User: How can a nanobody grip a largely helical surface where acidic side chains, which are costly to strip of water, lie beside hydrophobic ones? The target is a barstar (barnase inhibitor) domain-containing protein.

Target: MKIYSADTWTVEELREQAADAGRRVLVIPAADTKRAVLQTFGEVLDFPEHYGVNLDALNDSLHDFADTVTDDGKEPLTFIWQVPAAFRSDRSFGIICEILQDAESYAGKGLSVITVCL

Starting nanobody: QVQLVESGGGMVQPGGSLRLSCAASGFTFILRYMHWVRRAPGKGPEWVSTISGAEGTTYYADSVKGRFTISRDNAKNTLYLQMNSLKPEDTALYYCAKTIGYGLTLDLAELYWGQGTQVTVSS

Expert: Buried carboxylates generally need hydrogen bonds to replace that water, while hydrophobic groups need nonpolar cover. Every structure and binding effect here is computed, not measured. Numbering runs sequentially along each chain, without an antibody scheme.

In the binder's CDR1, Leu31 rests against target Ile99 and Asp102, and Arg32 forms a salt bridge with that aspartate. CDR2 residues Ser52 through Glu55 hydrogen-bond to target Asp56. In CDR3, Tyr102 lies against target His63 and Tyr106.

User: Would G103K help or hurt the interaction?

Expert: Neither, really, according to the prediction. Gly103 in CDR3 only grazes target Asp60, whereas lysine leans on it and forms a salt bridge with target Asp64. The cost of desolvating and ordering lysine may cancel that gain. The starting design remains the running best.

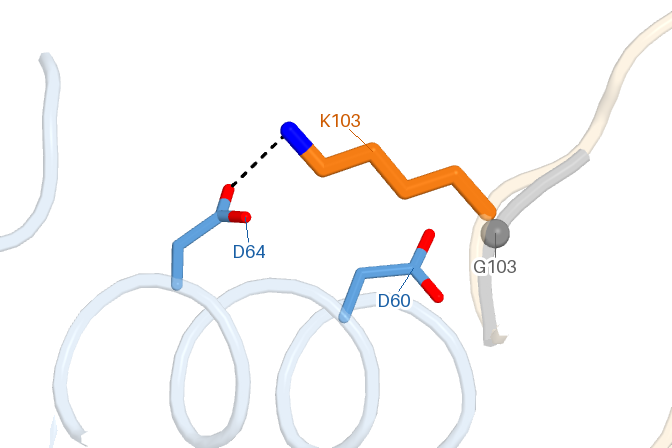
G103K beside target Asp60 and Asp64, with the old side chain gray, the new one orange and target residues blue. Throughout, dashed lines are the polar contacts of just the one model drawn; the description keeps to bonds found in a majority of the models.

User: How would you describe the impact of I30L with L31I?

Expert: Negligible, most likely, so neither is kept. In CDR1, Ile30 has no stable contact, and Leu30 merely brushes target Ile95 and Glu98. Ile31 preserves leucine's packing and its backbone hydrogen bond to target Asn59. Binder Tyr33 gains a hydrogen bond to target Asp60, without a net predicted benefit.

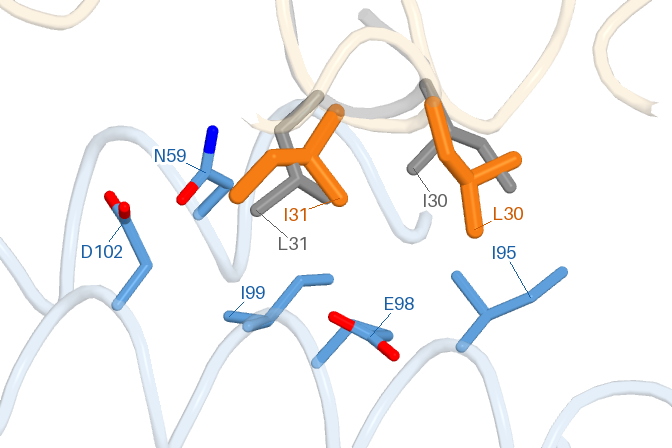
I30L and L31I with target Asn59, Ile95, Glu98, Ile99 and Asp102.

User: Is the design with L31Y and E55D a stronger or weaker binder than the running best?

Expert: Much weaker in the prediction, with no reliable bound arrangement. Tyrosine may crowd the spot Leu31 fills. Aspartate may be too short to replace Glu55, which forms a salt bridge with target Lys34 and hydrogen-bonds to the backbone of target Leu55. Either mutation could be responsible.

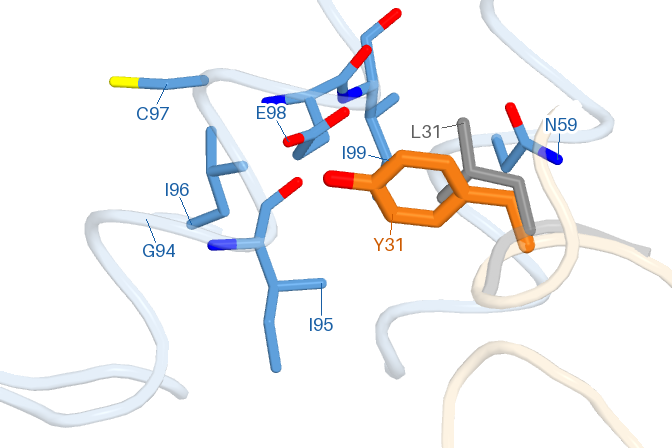
L31Y laid onto the earlier design's pose, with target Asn59 and Gly94 through Ile99.

User: Say we put S52I and A54L into the binder. Gain, loss, or no real change?

Expert: A large predicted loss, leaving the binder's placement uncertain. Isoleucine lacks the hydroxyl that Ser52 offers target Asp56, and leucine adds bulk where Ala54 meets target Leu55. Depriving a carboxylate of its partner is a plausible cause, but these CDR2 mutations cannot be judged separately.

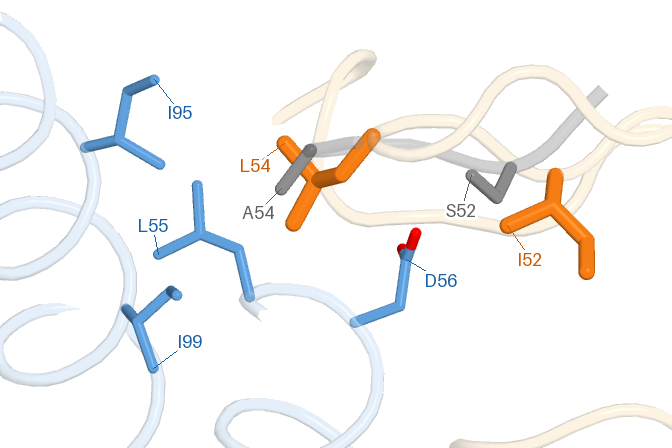
S52I and A54L with target Leu55, Asp56, Ile95 and Ile99.

User: What does E55I do to recognition of the target?

Expert: Predicted recognition suffers badly, and no dependable complex emerges. This single mutation shows that binder Glu55 matters. Isoleucine can neither pair with target Lys34 nor accept a side-chain hydrogen bond from the target's backbone, so hydrophobic bulk seems a poor substitute.

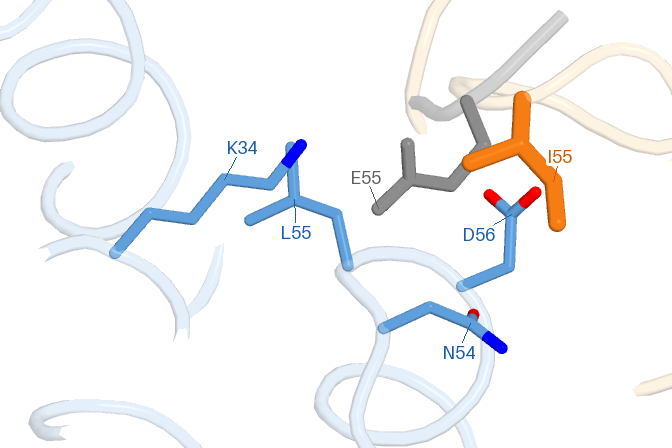
E55I with target Lys34, Asn54, Leu55 and Asp56.

User: Does binding survive G101K intact?

Expert: Yes, and it is predicted to improve, making this design the running best. Neither glycine nor lysine at this CDR3 position holds a stable target contact here, although binder Ile30 now settles against target Ile95. Positive charge near an acidic surface or a less flexible loop might help, but the contacts leave the cause open.

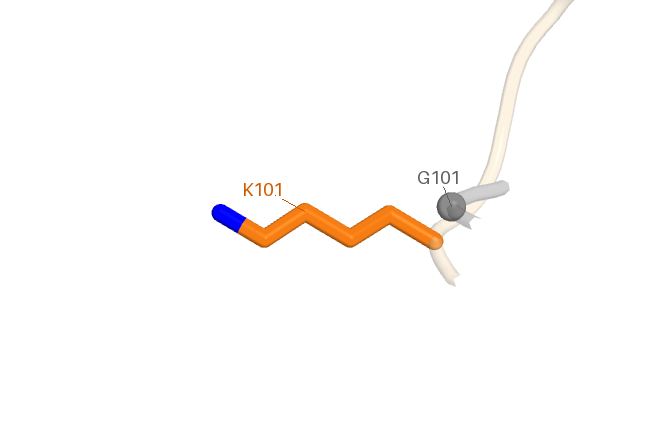
G101K, with no target residue close enough to draw.

User: Would adding Y102Q help or hurt?

Expert: Help, by the prediction, so it joins G101K in the running best. In the G101K design, Tyr102 lies against target His63, Asp64 and Tyr106 and hydrogen-bonds to Asp64 and Asp67. Glutamine instead meets target Asn59 and His63 and hydrogen-bonds to Asp60.

Binder Tyr33 also gains packing against that aspartate, while binder Gly103 loses its backbone bond to it and the Ile30 contact disappears. A well-placed amide at target Asp60 seems worth more than the ring's wider reach.

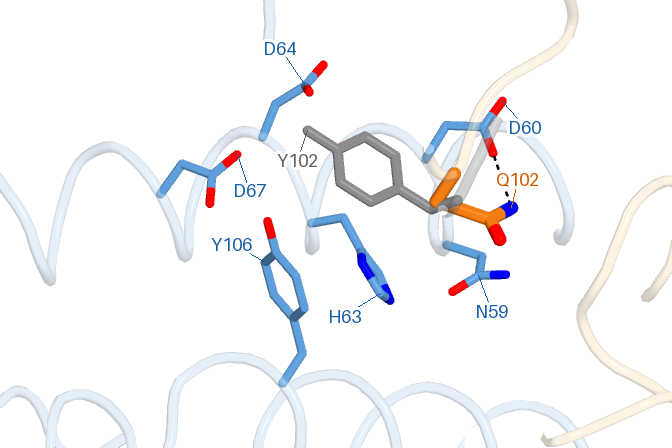
Y102Q with target Asn59, Asp60, His63, Asp64, Asp67 and Tyr106.

User: What is the impact of E55T on binding?

Expert: Negative, the prediction says, so Glu55 stays. Threonine hydrogen-bonds to target Asp56 through both backbone and side chain. However, it gives up the bridge to target Lys34, the bond to target Leu55's backbone and the surrounding packing. Length and charge together probably matter here.

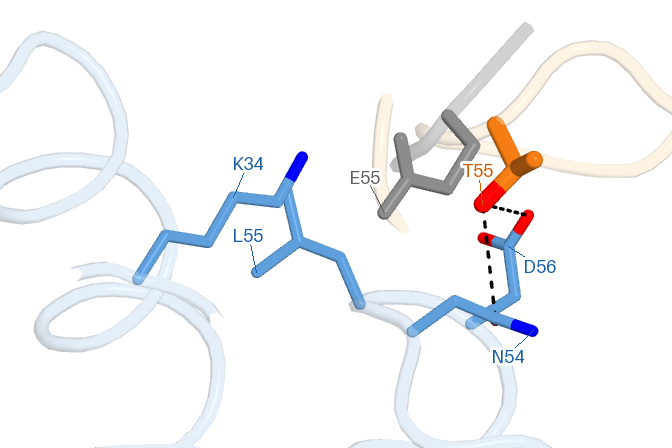
E55T with target Lys34, Asn54, Leu55 and Asp56.

User: Is G53P with G56D stronger or weaker than the running best?

Expert: Weaker, as modelled. Binder Gly53 makes a backbone hydrogen bond to target Asp56, whereas proline, having no amide hydrogen, only presses against it. Binder position 56 skims the same target aspartate before and after, though its new negative charge could add repulsion. Each mutation's share is unknown.

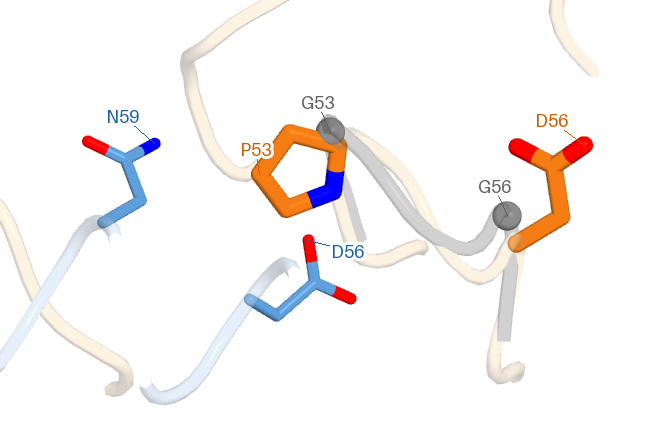
G53P and G56D with target Asp56 and Asn59.

User: Suppose we introduce Y33F and S52R. Gain, loss, or no real change?

Expert: A heavy computed loss, with no trustworthy binding geometry. Both mutations remove hydroxyls that bond to target carboxylates: Tyr33's to Asp60 and Ser52's to Asp56. Arginine has a suitable charge but may be too large for serine's place.

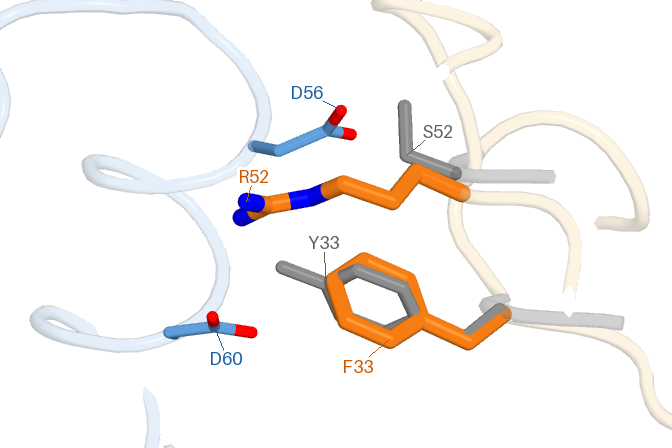
Y33F and S52R with target Asp56 and Asp60.

User: How does A109S affect recognition?

Expert: Predicted recognition looks essentially the same. Neither alanine nor serine at this CDR3 position makes lasting contact, so the added hydroxyl apparently finds no partner on the target. The mutation is not kept.

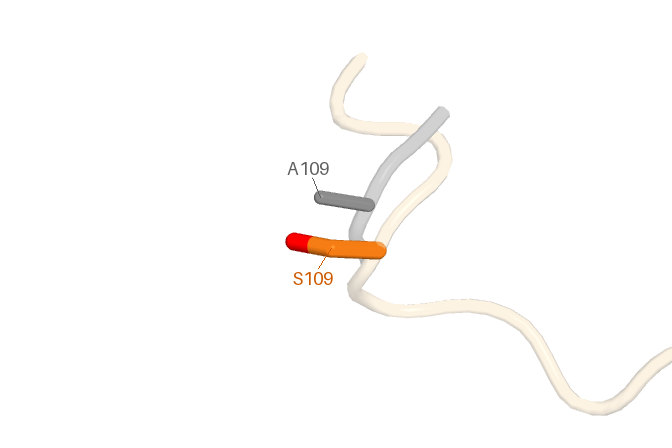
A109S, with no target residue close enough to draw.

User: Does binding survive D107N intact?

Expert: Yes, intact in the prediction, and the running best stands. This CDR3 residue has no consistent target contact in either form. Removing a negative charge is apparently not enough to help, even against an acidic site.

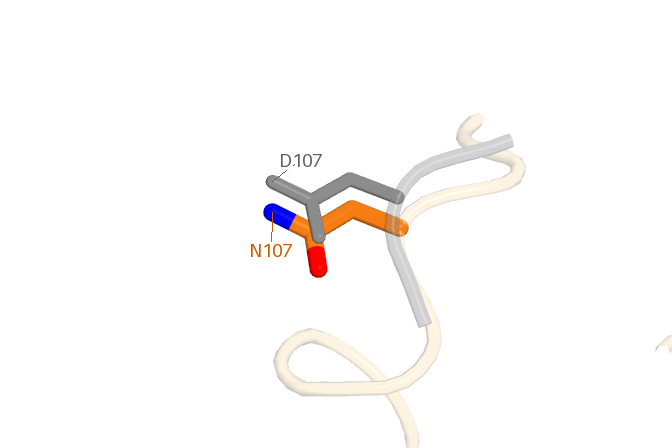
D107N, with no target residue near enough to show.

User: Would Y33R with G53R help or hurt?

Expert: Hurt, severely, and the prediction cannot place the binder with confidence. Tyr33 normally covers and bonds to target Asp60, while Gly53 brings its backbone up to target Asp56. Arginines may disrupt that close fit despite their complementary charge.

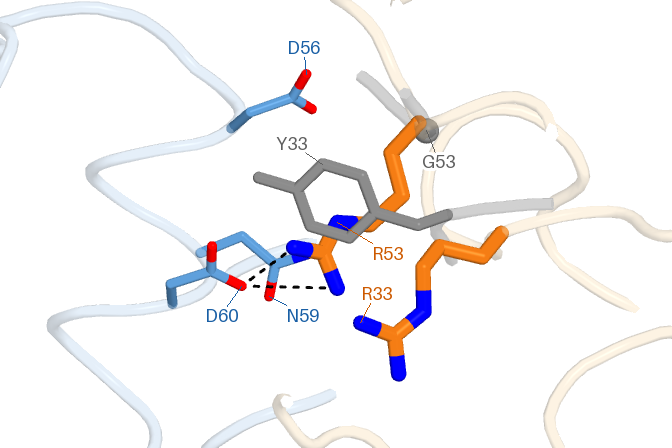
Y33R and G53R with target Asp56, Asn59 and Asp60.

User: How would you describe the impact of Y33F with G53A?

Expert: Strongly negative, as computed. Binder position 33 loses its hydrogen bond and packing with target Asp60 and lies against target Asp56 instead. Ala53 hardly reaches Asp56, losing glycine's backbone bond, and binder Gln102 loses its bond to Asp60. Small changes seem enough to unsettle both acidic anchors, though neither mutation is isolated.

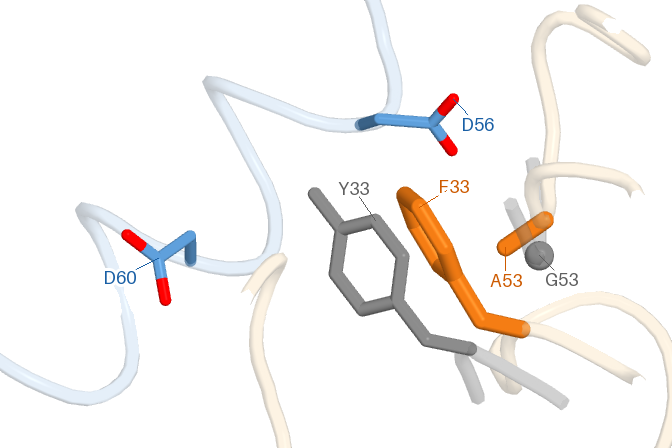
Y33F and G53A with target Asp56 and Asp60.

User: Is the Q102L design stronger or weaker than the running best?

Expert: Far weaker in the prediction. Leucine still touches target His63 but loses the contact with Asn59 and the hydrogen bond to Asp60. Binder Tyr33 lets go of Asp60 too, suggesting that Gln102 and Tyr33 support each other around this carboxylate.

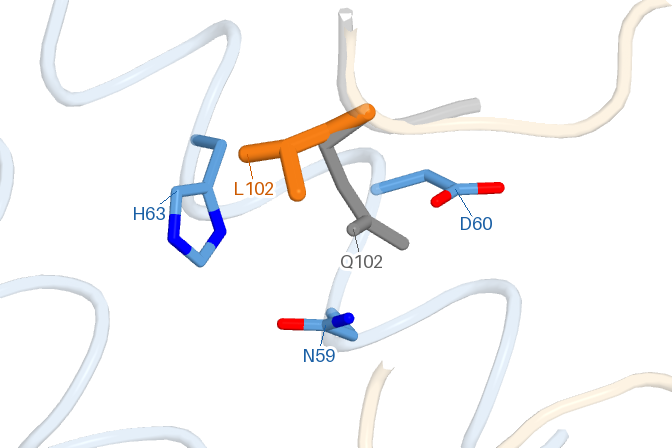
Q102L with target Asn59, Asp60 and His63.

User: Say we engineer in L106R. Gain, loss, or no real change?

Expert: No real change is expected, so Leu106 stays. Neither side chain at this CDR3 position engages the target steadily. Binder Gln102 gains packing against target Asp60, but that and the extra charge bring no evident advantage.

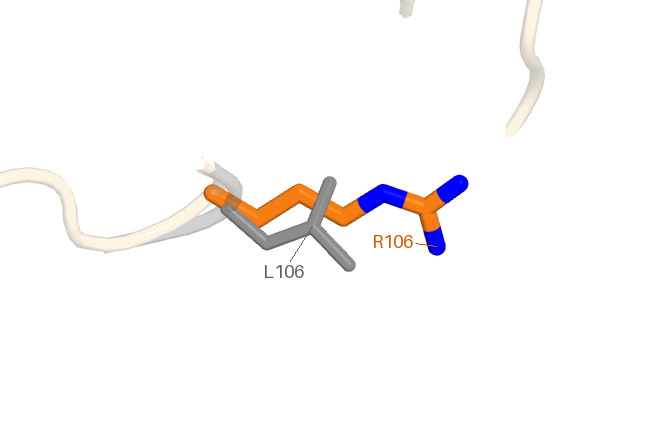
L106R, with no target residue close enough to draw.

User: What do A54I and I100L do to recognition?

Expert: Predicted recognition improves, and this design becomes the running best. Where Ala54 rests on target Leu55 alone, isoleucine also reaches target Ile95 and Ile99, preserving the backbone bond to Asp56. Binder Glu55 loses its packing against target Leu55, and position 100 in CDR3 has no stable contact either way. Fuller cover of the hydrophobic patch is the likely explanation, although I100L could contribute indirectly.

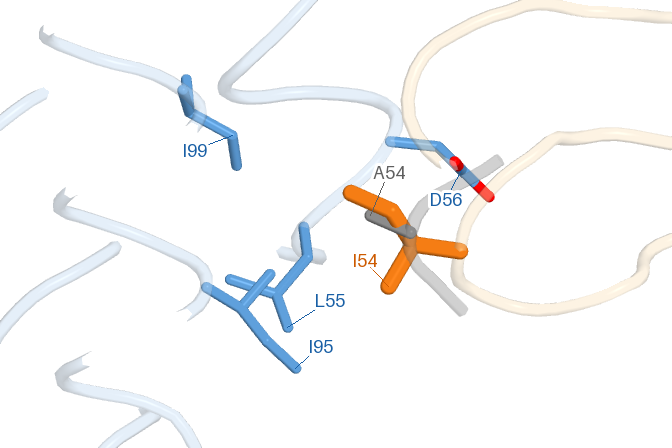
A54I with target Leu55, Asp56, Ile95 and Ile99.

User: Which design is best overall?

Expert: The one carrying A54I, I100L, G101K and Y102Q. It is predicted to bind far better than the start, with a confidently modelled interface in which binder Lys101 now forms a salt bridge with target Asp67.

Final nanobody: QVQLVESGGGMVQPGGSLRLSCAASGFTFILRYMHWVRRAPGKGPEWVSTISGIEGTTYYADSVKGRFTISRDNAKNTLYLQMNSLKPEDTALYYCAKTLKQGLTLDLAELYWGQGTQVTVSS

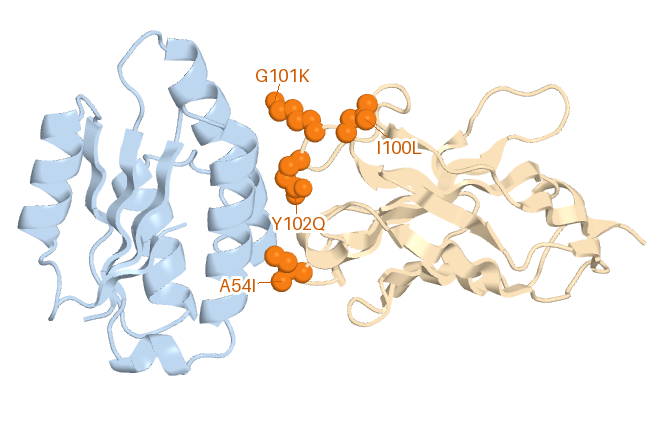
The whole final complex, with the target pale blue, the binder pale orange and side chains that differ from the start as orange spheres.

User: What does this target want from a binder?

Expert: The predictions favor closely fitted hydrogen bonds around target Asp56 and Asp60. For Asp56, the binder supplies a small hydroxyl at Ser52 and the backbone of Gly53 through Glu55. For Asp60, it supplies Tyr33's hydroxyl and Gln102's amide.

Around those anchors, they favor branched hydrophobic side chains at binder positions 31 and 54, covering the target's Leu55, Ile95 and Ile99 patch. Binder position 55 does best as glutamate, reaching target Lys34, while binder Arg32 and Lys101 pair with target Asp102 and Asp67.

They argue against shortening or neutralizing binder Glu55 and against leucine at 102. Enlarging binder positions 52 and 53, replacing Tyr33 or putting tyrosine at 31 also looks risky, though that evidence comes from paired mutations. Added positive charge brings no dependable predicted gain, so preserving the hydrogen bonds to the target's aspartates comes first.